User: How does this starting nanobody sit on its target, catechol 2,3-dioxygenase from Pseudomonadota?

Nanobody: EVQLVESGGGLVQPGGSLRLSCAASGVTFSNNLMGWFRQAPGKGREFVATHISWDGDTRTNYADSVKGRFTISRDNAGNSVYLQMNSLRAEDTAVYYCLFQEPVWEFGPFGPKYWGQGTQVTVSS

Target: MIASLDHVVLRAPFGEAAVAAYETLLGRRAESSRFQLGNVGLAIENEATTAHLASMAFATESLDKAEHLLQRRNVQTTRAGYGLALDPAATHGVPIALIERKDRPVMSDLTGADEAAAIAGLDHIVIRTPNPERAVAFYGGRLGLDLRLDRSNPQWGTRLLFFRCGDLVVEIAHDLGKGVSAGPDQLWGLSWRVPDIARAHARLQKSGVEVSSPRDGRRPGTQVFSVLSHTANVPTIVIGGLGRW

Predicted starting complex, target first:
Amino acid sequence: MIASLDHVVLRAPFGEAAVAAYETLLGRRAESSRFQLGNVGLAIENEATTAHLASMAFATESLDKAEHLLQRRNVQTTRAGYGLALDPAATHGVPIALIERKDRPVMSDLTGADEAAAIAGLDHIVIRTPNPERAVAFYGGRLGLDLRLDRSNPQWGTRLLFFRCGDLVVEIAHDLGKGVSAGPDQLWGLSWRVPDIARAHARLQKSGVEVSSPRDGRRPGTQVFSVLSHTANVPTIVIGGLGRW
Amino acid sequence: EVQLVESGGGLVQPGGSLRLSCAASGVTFSNNLMGWFRQAPGKGREFVATHISWDGDTRTNYADSVKGRFTISRDNAGNSVYLQMNSLRAEDTAVYYCLFQEPVWEFGPFGPKYWGQGTQVTVSS
């Protein structure tokens, strides 16, 4: 049913400024306030009180088959434009759509000469939940995403769920200290992939982007750094060393 | 490279108090976890308490066995962590190890971990 994550939408009160910030961050030119990376699109929309991740859209091979399967799994949907909007009650407040896409959009042009220093794609999208069993039931049970990691860590006070979605991860994070409650889930953060993390880090520093020093990542041989500006309030890391991308 | 130096261990009677200190050097990323684990003879290493600092947010976590008796804190510079241990019991006898971890994400237990060499706490009449 779900083939991949097609795109994410960011809303910002100053859309032109957010587009310019993301051109710098991604090392790529926007077209009509949109970016296309190797595995995901990013759209930036105006007219929000505060900048935030607003929605996500998954790609499906067949909207008709997806609609029927979601109906059988007790997920209400509405046809809207070129896709299916999932009922917010079923998604626990995360705006989610499905779209049918036959052709991958063309990757956005580089702003500089060094493709290895530019963002190539998305590695993770992070969702916070007050109720991790509820998130397993939706993302695993109803959407059919493949649960690859379910780990509680008392020293961090967190439970993490990693769902594979094509070649990226939908990550669910739960604060164990706050316990289980009925509030909404929330789109939270993005983890970007880059071919060469040292060159990306140097490029971002030279461009005036505030970044942390590189540190070891989750998988052996990987490194990460945090991006502390030019994100329009989206918590952001950059990952390198993932091998083939 | 991060290095950790613990101090403050010793011998104390039941009901007594001790304060452990751990100083970190070589820290390059201010968003991190510091904390304490302990290991009694013949047992595995057990979580005690952690202090997480991330972009101005702080969180503390405690093992159930120490809640209400132990308090973790961190100095203003963020490079030293303290464990105030009150109402000590014989069961608290262990080698206490300082932990420092540079996380991938605010919520993530991933990233390199650094351990101190340990400080002995003995609770005995």

Expert: Its CDR3 lays Trp105 and Phe107 on the target's strands around Trp188, numbering each chain sequentially. Residues from all three CDRs and the framework gather around a target loop bearing Gln155 and Trp156. Every structure and binding outcome here is computed, with nothing measured.

User: What does Leu33Ile do in CDR1?

Expert: Predicted affinity decreases sharply. Leu33 rests against the target's Trp156, whereas the variant cannot be placed reliably. Isoleucine is just as hydrophobic but branches nearer the backbone, which may fit poorly in this design.

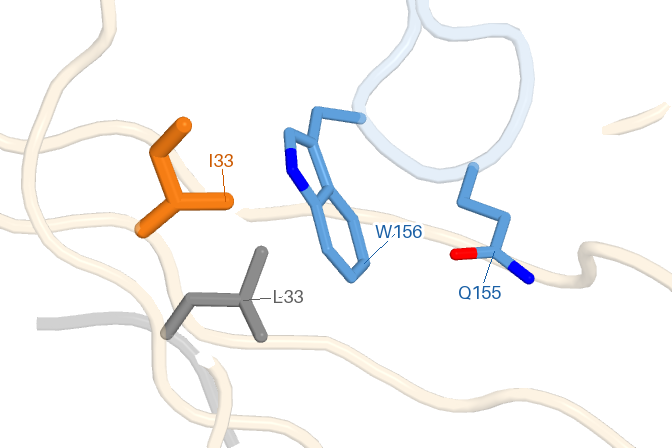
Leu33Ile beside target Gln155 and Trp156, with the old side chain gray, the new one orange and target residues blue. Here and below, any dashes link polar atoms that lie close in one sampled model; the text goes by what most predictions agree on, which may be fewer bonds.

User: And Phe107Arg in CDR3?

Expert: It makes a far poorer predicted binder. Phe107 lies against target Arg128, Thr158, Leu160, Ala173 and Trp188. No dependable binding mode emerges with arginine, perhaps because it brings positive charge to a partly hydrophobic patch already holding Arg128.

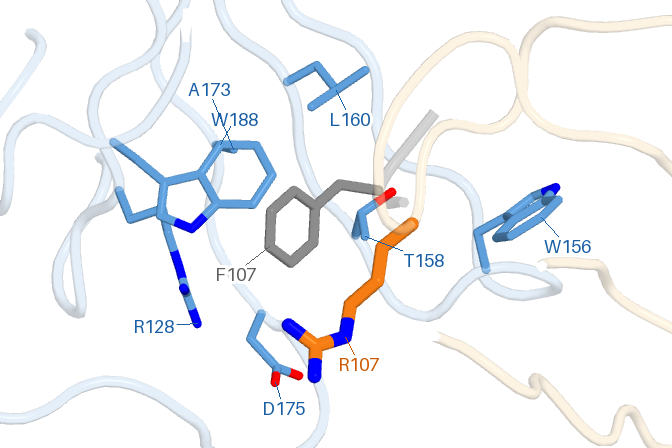
Phe107Arg among target Arg128, Thr158, Leu160, Ala173 and Trp188.

User: What about Phe110Trp, further along that loop?

Expert: The swap is expected to reduce affinity greatly. Phe110 leans on the target's Arg218, and the larger ring may not fit there, though the variant's position is too uncertain to tell.

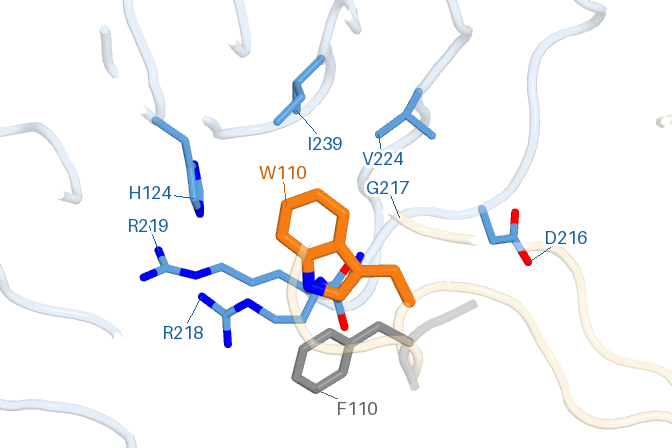
Phe110Trp laid onto the earlier design's pose, near target Asp216, Gly217 and Arg218.

User: How does Pro103Ala in CDR3 fare?

Expert: It is a better predicted binder and becomes the best design so far. Alanine keeps proline's contact with target Trp156 but loses the backbone hydrogen bond to Arg215. The binder's Val104 switches its backbone bond from target Arg215 to Ser226, and Trp105 reaches target His124. Removing proline's rigid ring may let the loop settle differently.

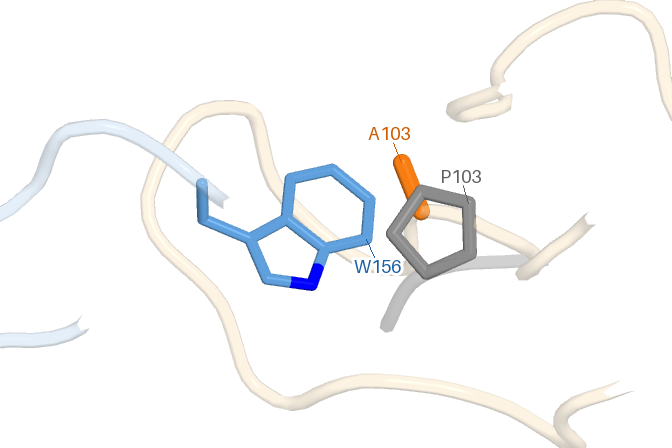
Pro103Ala beside target Trp156, with the old binder laid onto the new pose.

User: Keeping Ala103, what about Leu33Asn with Ile52Val in CDR2?

Expert: The pair is predicted to diminish binding severely. Both original residues touch target Trp156, and the variant has no clear placement. A polar asparagine and a shorter valine may cover that ring less well, but their effects cannot be separated.

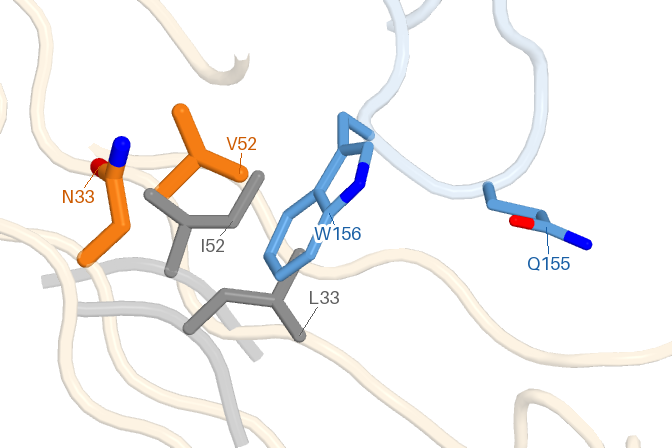
Ile52Val and Leu33Asn near target Gln155 and Trp156.

User: Suppose Ile52Leu comes with Gly111Phe in CDR3?

Expert: Predicted affinity falls far below that of the best design so far. Ile52 meets target Trp156, while Gly111 only grazes target Arg215. The variant's contacts are uncertain, and either altered branching or a bulky ring in place of flexible glycine could be responsible.

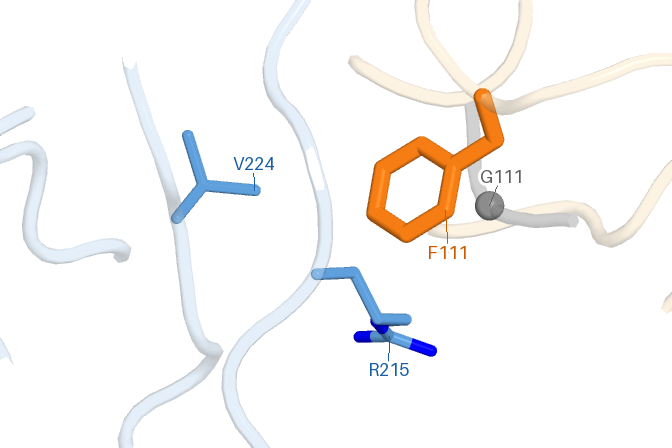
Gly111Phe near target Arg215 and Val224.

User: What happens with Glu102Thr in CDR3?

Expert: This is a much poorer predicted binder. Glu102 brushes target Trp156 and Arg215, and threonine brushes only Trp156. Lost attraction to the arginine may matter, but such faint contacts do not explain so large a drop.

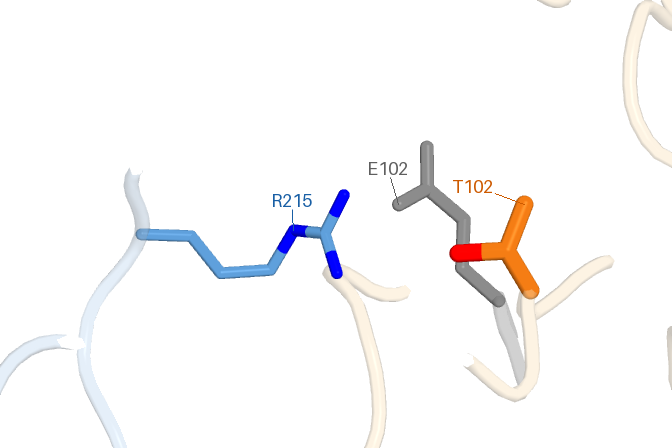
Glu102Thr beside target Arg215.

User: And Arg59Trp in CDR2 with Pro112Arg in CDR3?

Expert: Together they are expected to reduce affinity steeply. Arg59 hydrogen-bonds to the backbone of target Trp156, and Pro112 skims target Arg215. The variant finds no convincing pose, possibly through losing that bond or adding positive charge near Arg215.

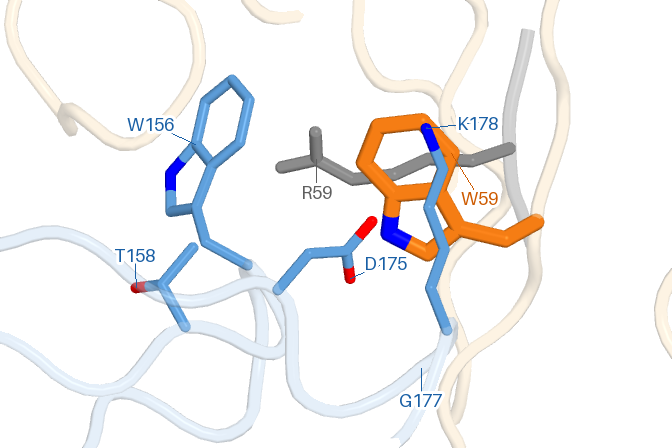
Arg59Trp near target Trp156, Thr158 and Asp175.

User: What does Trp105Lys do in CDR3?

Expert: It is predicted to diminish binding greatly. Trp105 spreads across target strand residues including Val126, Trp188, Leu190 and Ile237. A slim, charged lysine probably cannot cover this hydrophobic surface, and the modelled complex becomes unreliable.

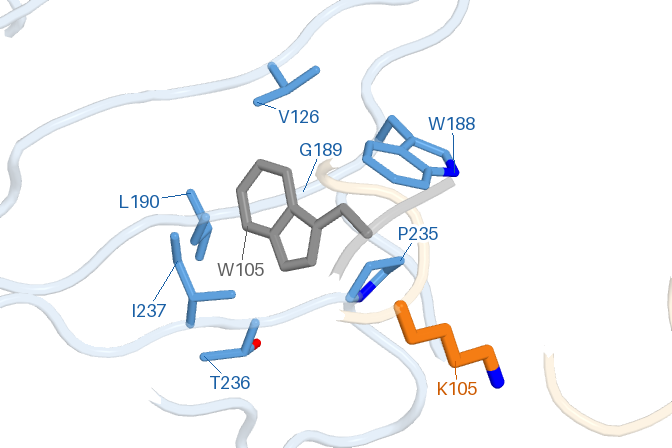
Trp105Lys among target Val126, Trp188, Leu190 and Ile237.

User: How about reversing a CDR3 charge with Lys113Glu?

Expert: Predicted affinity is essentially unchanged, so the swap is not kept. Lysine hardly reaches target Gln155, whereas glutamate hydrogen-bonds to it. Meanwhile, the binder's Trp105 loses target His124, so gain and loss may cancel.

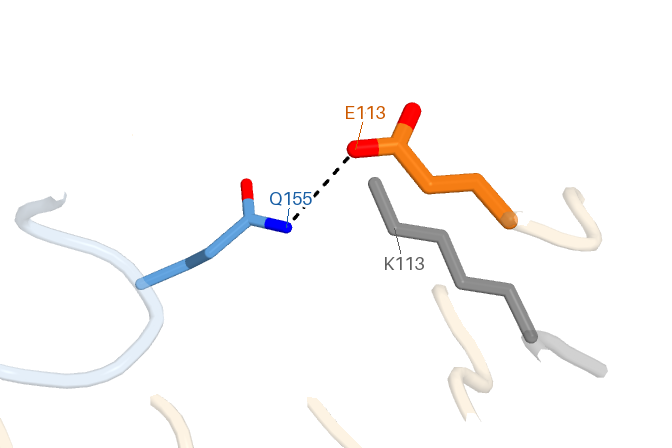
Lys113Glu beside target Gln155.

User: What does Leu33Ile do now that Ala103 is present?

Expert: It again gives a far poorer predicted binder. Leucine's contact with target Trp156 gives way to an uncertain pose, so Ala103 alone does not accommodate the swap.

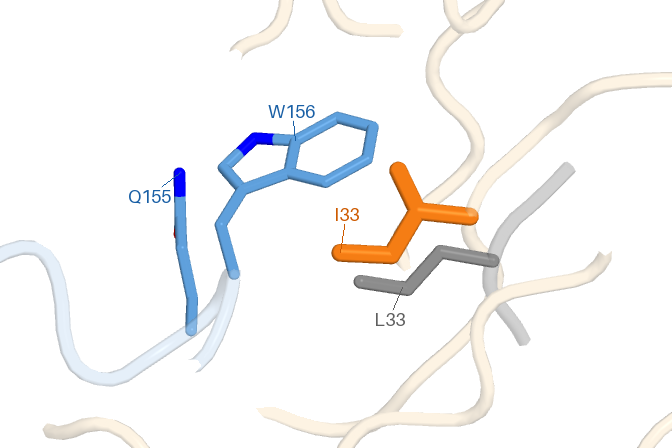
Leu33Ile near target Gln155 and Trp156.

User: And Gly108Arg in CDR3?

Expert: Expected affinity stays about level, and glycine remains. Gly108 lightly touches target Arg218. Arginine forms a salt bridge with target Glu171 but sits near the like-charged Arg218, which may offset it. Elsewhere, the binder's Glu102 settles against target Arg215, while Gln101 loses its hydrogen bond to target Trp156.

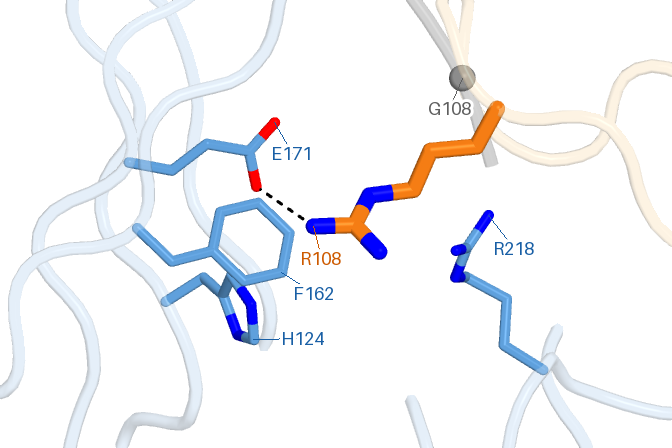
Gly108Arg among target His124, Phe162, Glu171 and Arg218.

User: What about Asn32Leu in CDR1 together with Phe107Ile?

Expert: Predicted affinity decreases markedly. Asn32 has no lasting target contact, while Phe107 rests on target Arg128, Thr158 and Ala173. The variant cannot be positioned with confidence. Losing the flat ring is a plausible cause, though Asn32Leu could contribute.

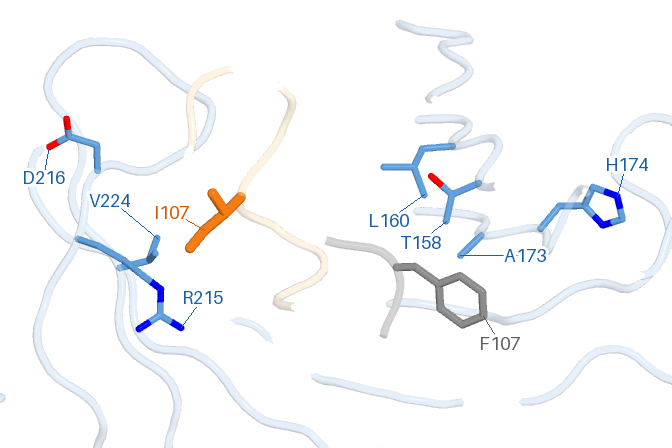
Phe107Ile laid onto the earlier design's pose, near target Thr158, Leu160 and Ala173.

User: How do Ile52Ser and Ala103Val fare together?

Expert: They are expected to reduce affinity substantially. Ile52 and Ala103 both lie against target Trp156, and the new arrangement is unresolved. Serine removes hydrophobic surface and valine adds bulk near the backbone, so either might disturb the fit.

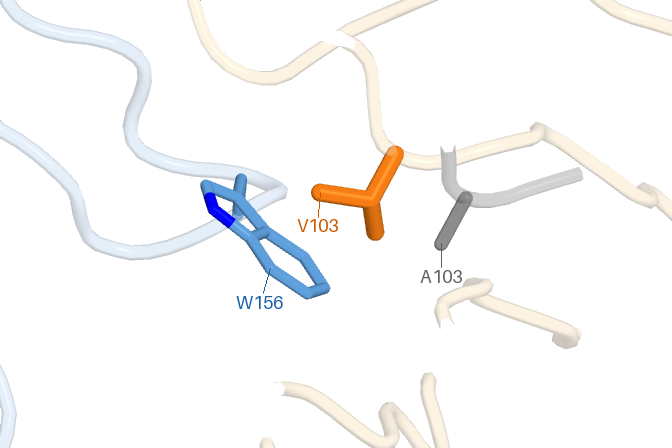
Ala103Val beside target Trp156.

User: What does Trp105Phe do?

Expert: It is a poorer predicted binder, though the drop is smaller than with lysine. Phenylalanine keeps target Trp188, Pro235 and Ile237 and adds Thr236, but loses His124, Val126 and Gly189 through Ser191. The smaller ring seems to fill only part of the site.

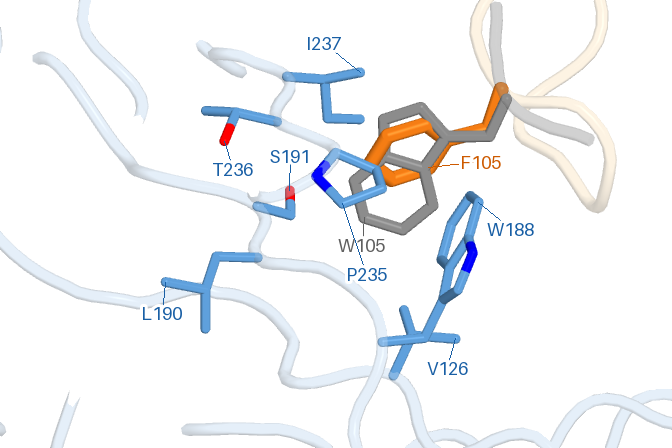
Trp105Phe among target Val126, Trp188, Leu190, Pro235 and Ile237.

User: And Leu33Ile with Glu106Leu in CDR3?

Expert: This pair is predicted to boost binding greatly, and both swaps are kept. Like the residues they replace, Ile33 touches target Trp156 and Leu106 touches target Trp188. In CDR2, Trp54 gains target Pro235, Asp57 forms a salt bridge with target Arg128, and Arg59 meets target Asp175. The binder's Ile52 and Ala103 leave Trp156, and Thr50 sits less snugly on target Gln155.

Leu33Ile alone fared badly on the same background, so Glu106Leu makes the difference, probably because leucine suits the Trp188 ring better than a carboxylate does. Whether Ile33 helps or is merely tolerated is unknown.

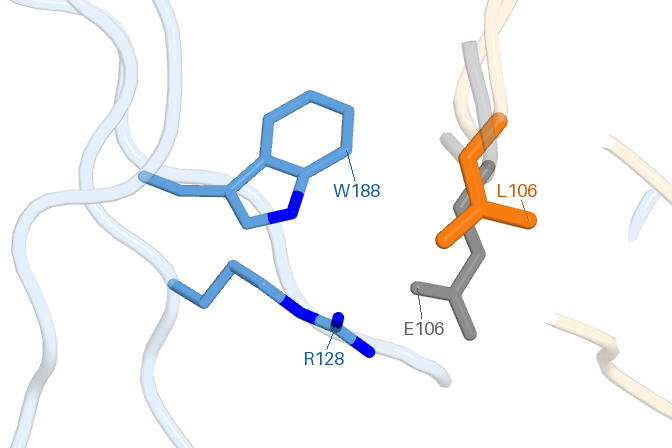
Glu106Leu beside target Arg128 and Trp188.

User: Which design is best overall, and what does this target want from a binder?

Expert: The best carries Leu33Ile, Pro103Ala and Glu106Leu. It is a far better predicted binder than the start, with a confidently modelled interface.

Its sequence is: EVQLVESGGGLVQPGGSLRLSCAASGVTFSNNIMGWFRQAPGKGREFVATHISWDGDTRTNYADSVKGRFTISRDNAGNSVYLQMNSLRAEDTAVYYCLFQEAVWLFGPFGPKYWGQGTQVTVSS

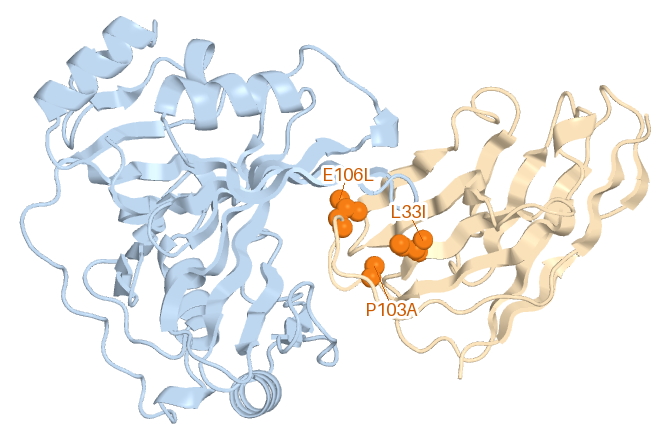
The whole final complex, with the target pale blue, the binder pale orange and side chains that differ from the start as orange spheres.

The predictions favor a hydrophobic CDR3 stretch on the target's strands around Trp188: tryptophan at binder position 105, leucine at 106 and phenylalanine at 107. Just before it, they prefer alanine to proline at 103, with Val104's backbone bonded to target Ser226. The target's Trp156 is held by an aliphatic residue at binder position 33, by Phe110 and by a hydrogen bond from Gln101, while framework Phe37 and Phe47 cover target Gln155. Matched charges complete the interface, with binder Asp57, Arg59 and Glu102 pairing with target Arg128, Asp175 and Arg215, respectively.

They disfavor positive charge at binder position 105 or 107, a smaller ring at 105, a larger one at 110 and threonine at 102. New polar contacts from 108 or 113 bring no predicted gain. Even a conservative swap depends on its surroundings, since isoleucine at 33 fares well here only alongside Leu106.